Interviewer: The target is a bacterial Radical SAM domain-containing protein: MTYPNNILYKVTKPARYTGGEWNSIIKDWDRTAIKIALCYPDLYEIGMSNMALPILYDLLNSQPDVLAERVYAPWTDMEAAMRTAGIPLLSLESKHRLKDFDIIGFSLDYELTYTNVLNILDLAQIPVLSSERNDSHPLVIAGGSCCLNPEPMSDFIDFFVIGDGEEVLLELLDSFRDCKGKKAPKKELLRQVATIPGIYVPSLYRVEYQLMV

The starting nanobody is: EVQLVESGGGLVKPGGSLRLSCAASGFTFNNYLMAWFRQAPGKEREFVSAIRQRALTRYADSVKGRFTISRDNAKNSLYLQMNSLRAEDTAVYYCAAADRQAPQSPDPDTYKYWGQGTLVTVSS

In silico complex, binder last:
Amino acid sequence: MTYPNNILYKVTKPARYTGGEWNSIIKDWDRTAIKIALCYPDLYEIGMSNMALPILYDLLNSQPDVLAERVYAPWTDMEAAMRTAGIPLLSLESKHRLKDFDIIGFSLDYELTYTNVLNILDLAQIPVLSSERNDSHPLVIAGGSCCLNPEPMSDFIDFFVIGDGEEVLLELLDSFRDCKGKKAPKKELLRQVATIPGIYVPSLYRVEYQLMV
Amino acid sequence: EVQLVESGGGLVKPGGSLRLSCAASGFTFNNYLMAWFRQAPGKEREFVSAIRQRALTRYADSVKGRFTISRDNAKNSLYLQMNSLRAEDTAVYYCAAADRQAPQSPDPDTYKYWGQGTLVTVSS
Repeated sequence: MTYPNNILYKVTKPARYTGGEWNSIIKDWDRTAIKIALCYPDLYEIGMSNMALPILYDLLNSQPDVLAERVYAPWTDMEAAMRTAGIPLLSLESKHRLKDFDIIGFSLDYELTYTNVLNILDLAQIPVLSSERNDSHPLVIAGGSCCLNPEPMSDFIDFFVIGDGEEVLLELLDSFRDCKGKKAPKKELLRQVATIPGIYVPSLYRVEYQLMV
Repeated sequence: EVQLVESGGGLVKPGGSLRLSCAASGFTFNNYLMAWFRQAPGKEREFVSAIRQRALTRYADSVKGRFTISRDNAKNSLYLQMNSLRAEDTAVYYCAAADRQAPQSPDPDTYKYWGQGTLVTVSS
């Protein structure tokens, strides 16, 4: 899928949306078992200045069975054009729909971007509430410094990665590999990843007042 | 020189227990994903269990609930507690190691270093 030229000609800075940067990693979509959209919930220029995103991008793509592609928030002109045309938000490298990925991972570095997270999910035609997503939808996860206080986003994110991301990410990938090989439901994956130090799964936490009610 | 040395194999009756150990040297143990494989006579080497540096575990379905993998990073040692042993568990058990970034994989080709094995026989 691609963005139509008549849309790209109408927006400011269309290079935000075309991809093809010299240092892009292009992997074979059909030959990779695990597909991850790395979403920085701000404009391309802001996301490209982030120091941590290239590290995650390289780590994920270093895994033979993983394809990781980048996603940024569109500017308001591109957003309006996409909504008018009914075109979903696409990944930067291969222009796949975000709903075609296994995992959507947001980097949450500051709270002003939280509304952009919701807008990205909506533009991607993915249910915004975690409770409305099912086994056919991607897992929607978040990491970054804001995840030390996950509760403002806990209705929208399936689980959070808190703290050191590299080792947790490798452990998360192993859990995903195990569940995918067994064709386990998303609920079982959530139970498994909840055992990993540094992962918080909001849907598994509730206060039970069995003896008090 | 990297060395993985397995021990604790032996003869045990069905329903019994054994604890295997693997002593590792020649690399920084904390930087390695560790695994147990086994090979029965006339069969291919098969995955048993793996454990990451921070203790995330994976088990083959055939051993889940009966075997427990563990590691002691201070002692550079890997362990396999085998309970409720069956005749089908009879095999040579191998200790294996892969770089920290490698997947926790049932594919033997993922693993860089191998021990010589220790024989476990389950027989009445």

Designer: Every structure and binding effect discussed here is predicted by computation, not measured.

Interviewer: Numbering each chain sequentially, the first trial makes Q101→R and Q104→L in the binder's CDR3. What happens?

Designer: Predicted affinity is higher. Position 101 keeps its contact with the target's L59 and its backbone hydrogen bond to Q63, while its hydrogen bond to E166 becomes a salt bridge. L104 meets the target's D174 much as glutamine did, and the binder's R52 replaces R100 in pairing with target E167. Added positive charge plausibly suits this acidic surface, but neither substitution can be credited alone. Both enter the working design.

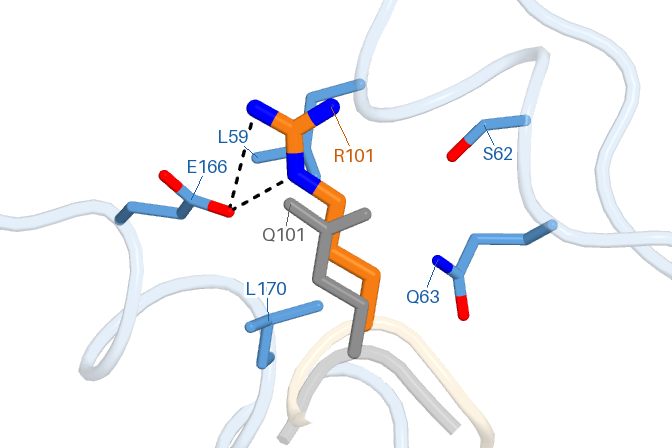
Q101→R, with the old side chain gray, the new one orange, and target residues including L59, Q63 and E166 blue. Here and below, any dashes link polar atoms that lie close in one sampled model; the text follows the consensus of the predictions, so the two can differ.

Interviewer: What about R101→A?

Designer: That is expected to be a weaker binder. The backbone hydrogen bond to the target's Q63 survives, but alanine reaches neither L59 nor E166. The long side chain seems to contribute, so R101 stays.

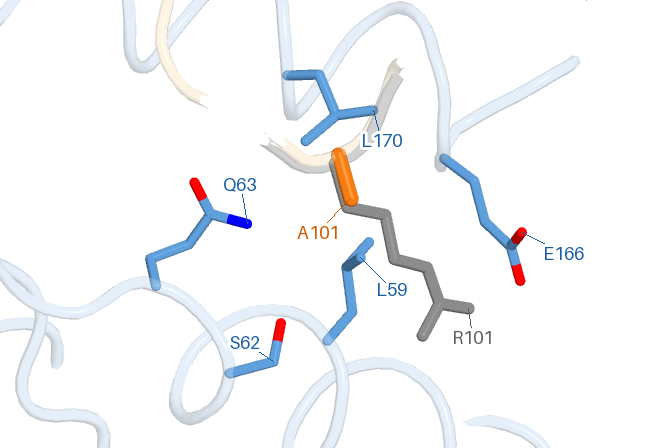
R101→A beside the target's L59, Q63 and E166.

Interviewer: And L56→F, in CDR2?

Designer: It raises predicted affinity. Leucine touches only the target's E171, whereas phenylalanine also lies against D174 and I196. The broader ring probably covers more of the helix while finding a nonpolar partner in the nearby loop. F56 is carried forward.

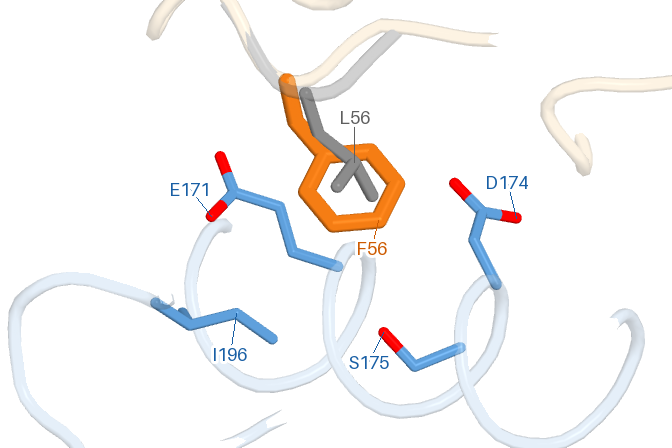
L56→F with the target's E171, D174, S175 and I196.

Interviewer: How do Q53→R in CDR2 and L104→Y fare together?

Designer: Predicted affinity is about the same. R53 rests against the target's E167, which glutamine only grazed. Y104 still touches the target's D174 but loses the backbone hydrogen bond to it. The substitutions could each be neutral, or could cancel out. The working design is unchanged.

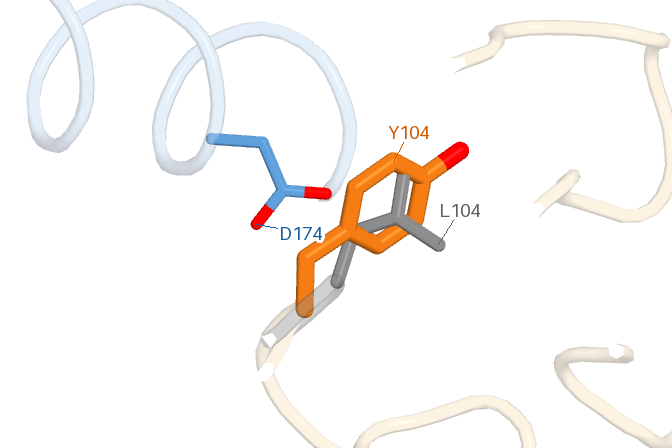
L104→Y next to the target's D174.

Interviewer: What does P103→Y do in CDR3?

Designer: It makes predicted affinity far lower. Either residue sits against the target's R177, so the contacts don't explain the drop. Proline restricts the backbone and may hold the loop in a useful shape. It stays.

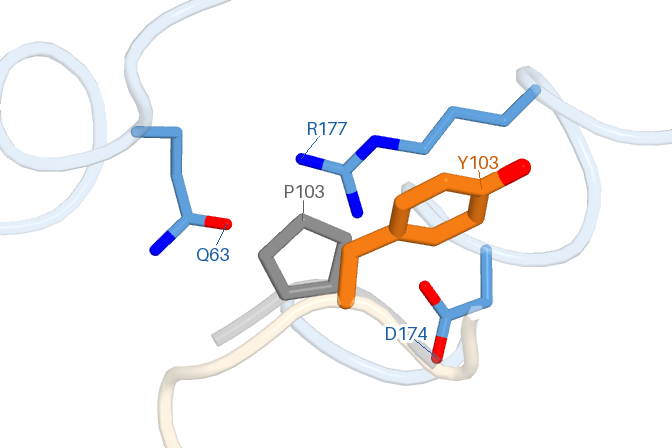
P103→Y near the target's Q63, D174 and R177.

Interviewer: And R100→Y, in the same loop?

Designer: A weaker binder is expected. Arginine forms salt bridges with the target's E166 and E167, while tyrosine hydrogen-bonds to E166 and leans on it and L170. This trial can't distinguish the loss of charge from a poor fit of the bulky ring. R100 remains.

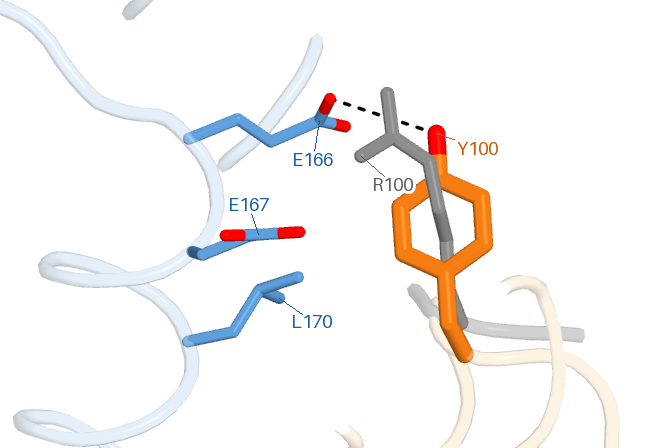
R100→Y with the target's E166, E167 and L170.

Interviewer: What happens with Q53→R alone?

Designer: Predicted affinity is higher, and R53 joins the working design. It now forms a salt bridge with the target's E167 as well as lying against it, a natural pairing on an acidic helix. The binder's R54 also settles against the target's P197. By comparison, L104→Y appears to have offset this benefit earlier.

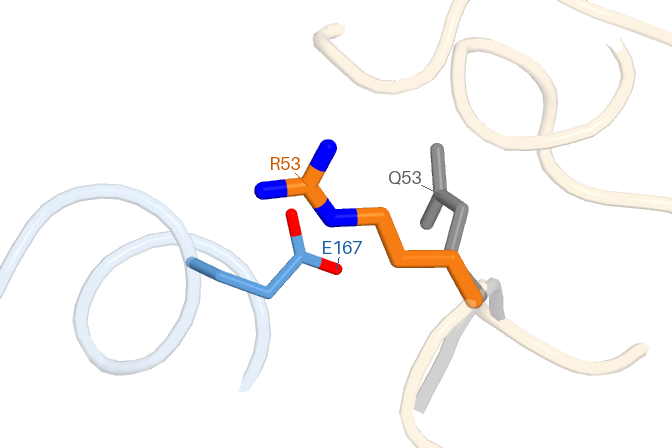
Q53→R beside the target's E167.

Interviewer: How about F56→R with L104→Q?

Designer: The pair is expected to give a much weaker binder. R56 keeps contact with the target's E171 and D174 and hydrogen-bonds to S175, but loses I196. Q104 engages the target's D174 as leucine does. Losing the nonpolar contact is a plausible cause, though the substitutions aren't separated here. Neither is kept.

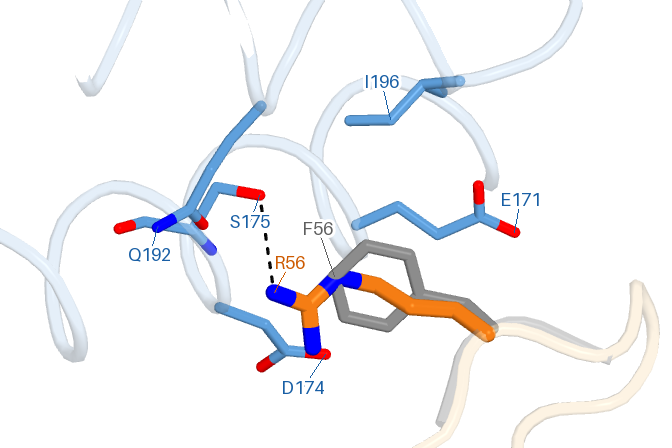
F56→R among target residues including E171, D174, S175 and I196.

Interviewer: And R53→H together with P103→W?

Designer: Predicted affinity is far lower, so both are set aside. H53 loses the salt bridge to the target's E167 and finds no stable partner, while W103 still touches the target's R177. Elsewhere, the binder's R54 no longer rests against target P197, and R100 loses its salt bridge with target E166. Lost charge pairing, an altered CDR3 shape, or both could be responsible.

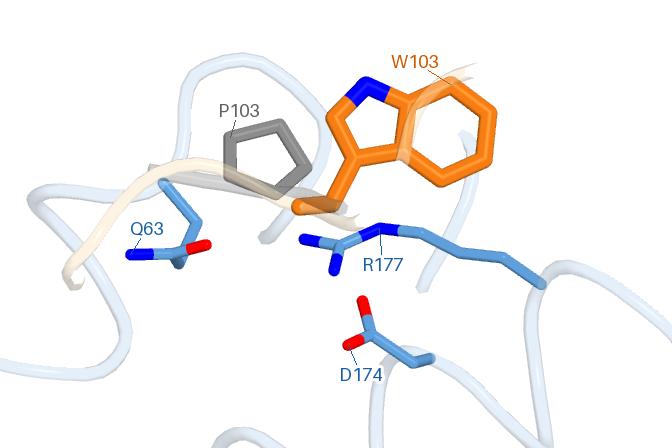
P103→W near the target's Q63, D174 and R177.

Interviewer: What does F56→L do on its own?

Designer: It leaves predicted affinity much lower. In the working design, the ring spans the target's E171, D174, S175 and I196, and leucine retains only E171 and D174. Like arginine, it misses I196, which supports the idea that the ring's reach matters. F56 stays.

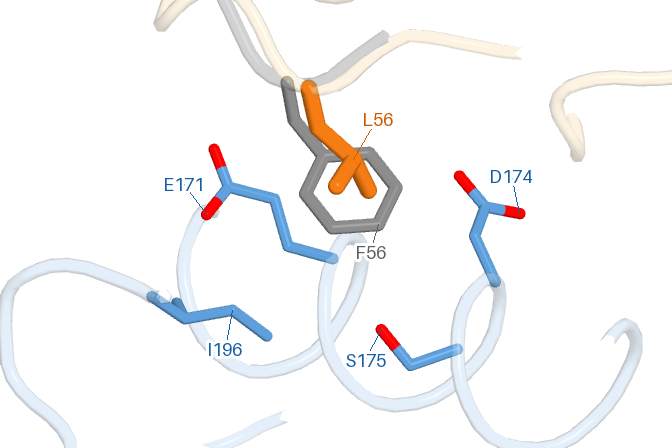
F56→L with the target's E171, D174, S175 and I196.

Interviewer: What about R54→L, also in CDR2?

Designer: A far weaker binder is predicted. Arginine makes a salt bridge with the target's E171 and a hydrogen bond to the backbone of P197. Leucine gives up both, instead touching the target's E167, V168 and E171, with a backbone hydrogen bond to E171. Those contacts apparently can't replace a charged group linking helix and loop, so R54 is retained.

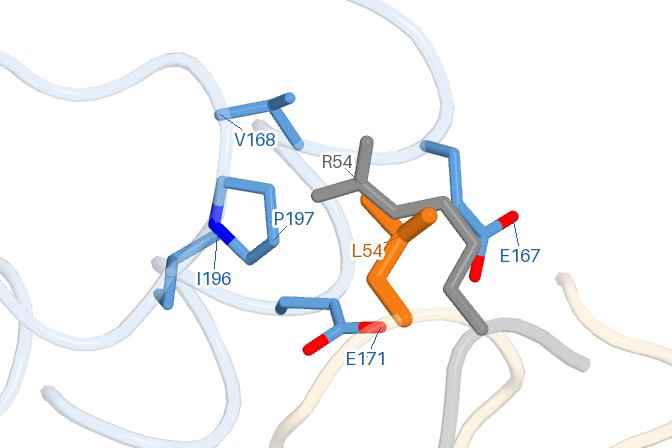
R54→L among target residues including E167, V168, E171 and P197.

Interviewer: How do P103→Y and L104→Y behave in combination?

Designer: Predicted affinity is sharply lower, and neither is adopted. Y103 touches the target's P64 and D65 as well as R177, and the binder's R101 gains a salt bridge with target D58. Y104, however, leaves the target's D174 and only brushes R177. The new contacts seem not to compensate, consistent with the earlier trials of these tyrosines.

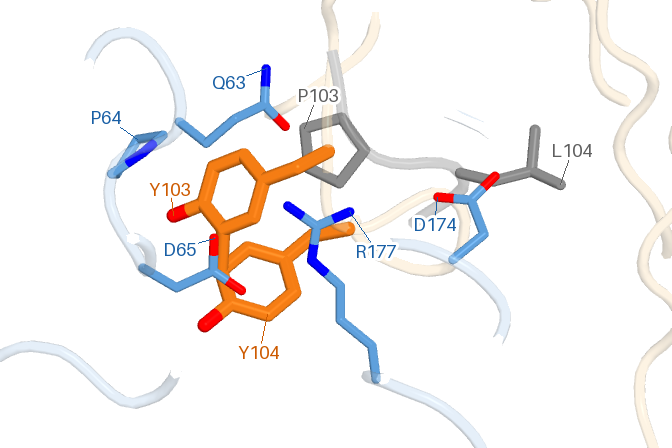
P103→Y and L104→Y with target residues including P64, D65, D174 and R177.

Interviewer: And R52→Y, in CDR2?

Designer: That variant is expected to be a much weaker binder. Arginine lies against the target's L170 and forms a salt bridge with D174, despite the like charge of R177 nearby. The tyrosine variant can't be placed reliably on the target, so its contacts are unknown. R52 stays.

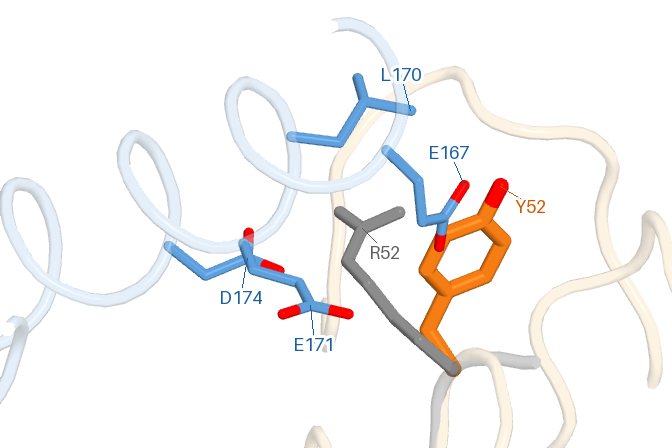
R52→Y laid onto the earlier design's pose, near the target's E167, L170, E171 and D174.

Interviewer: What about R52→K?

Designer: Predicted affinity is again far lower, and the binding arrangement is again uncertain. Lysine keeps the positive charge, so charge alone seems insufficient. Arginine's reach and flat, hydrogen-bonding tip may be needed to engage the target's D174 and L170. The working design keeps it.

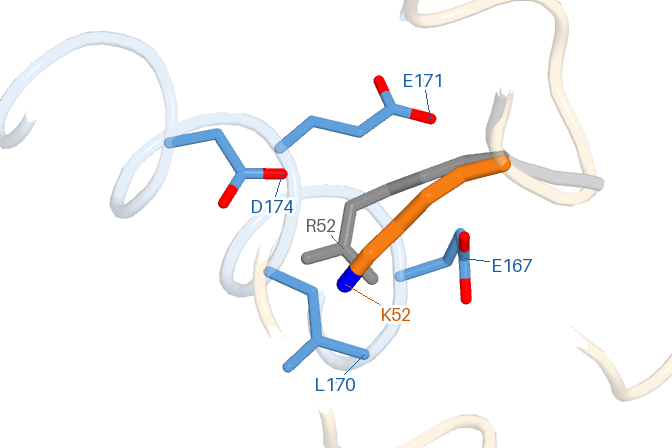
R52→K overlaid on the earlier design's pose, with the target's E167, L170, E171 and D174.

Interviewer: What does R100→H do in CDR3?

Designer: Predicted affinity is essentially unchanged, and R100 stays. Histidine loses the salt bridges and makes only glancing contact with the target's E166, E167 and L170. Those bridges therefore look dispensable, and tyrosine's earlier cost may owe more to its size or shape than to missing charge.

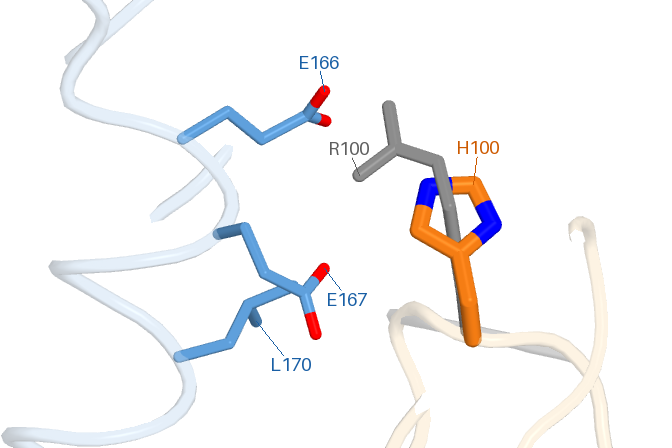
R100→H beside the target's E166, E167 and L170.

Interviewer: Which design ranks highest overall?

Designer: The one carrying Q53→R, L56→F, Q101→R and Q104→L. Its predicted affinity is far higher than the starting design's, and its interface is modelled with confidence. Its sequence is: EVQLVESGGGLVKPGGSLRLSCAASGFTFNNYLMAWFRQAPGKEREFVSAIRRRAFTRYADSVKGRFTISRDNAKNSLYLQMNSLRAEDTAVYYCAAADRRAPLSPDPDTYKYWGQGTLVTVSS

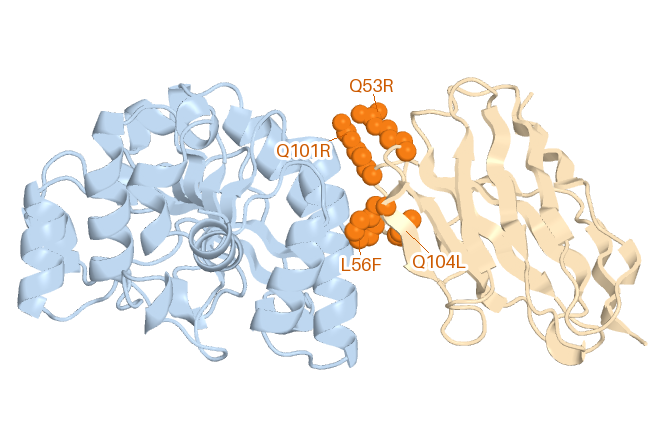
The final complex, with the target pale blue, the binder pale orange, and side chains that differ from the start as orange spheres.

Interviewer: What does this target want from a binder?

Designer: The predictions favor CDR2 arginines facing the target's acidic helix: R52 paired with D174, R53 with E167, and R54 with E171 and the backbone of P197. Beside them, they favor phenylalanine at binder position 56, broad enough to reach the target's I196.

In CDR3, they favor proline at 103 and a long side chain such as arginine at 101, which touches the target's L59, although its salt bridge with E166 is absent from the final model. Leucine at 104 preserves the backbone hydrogen bond to the target's D174, and position 100 accepts arginine or histidine.

They disfavor lysine or tyrosine at 52, leucine at 54 or 56, alanine at 101, and tyrosine at 100, 103 and probably 104. Positive charge appears to help against this surface where the side chain also has the reach and shape to meet its partner.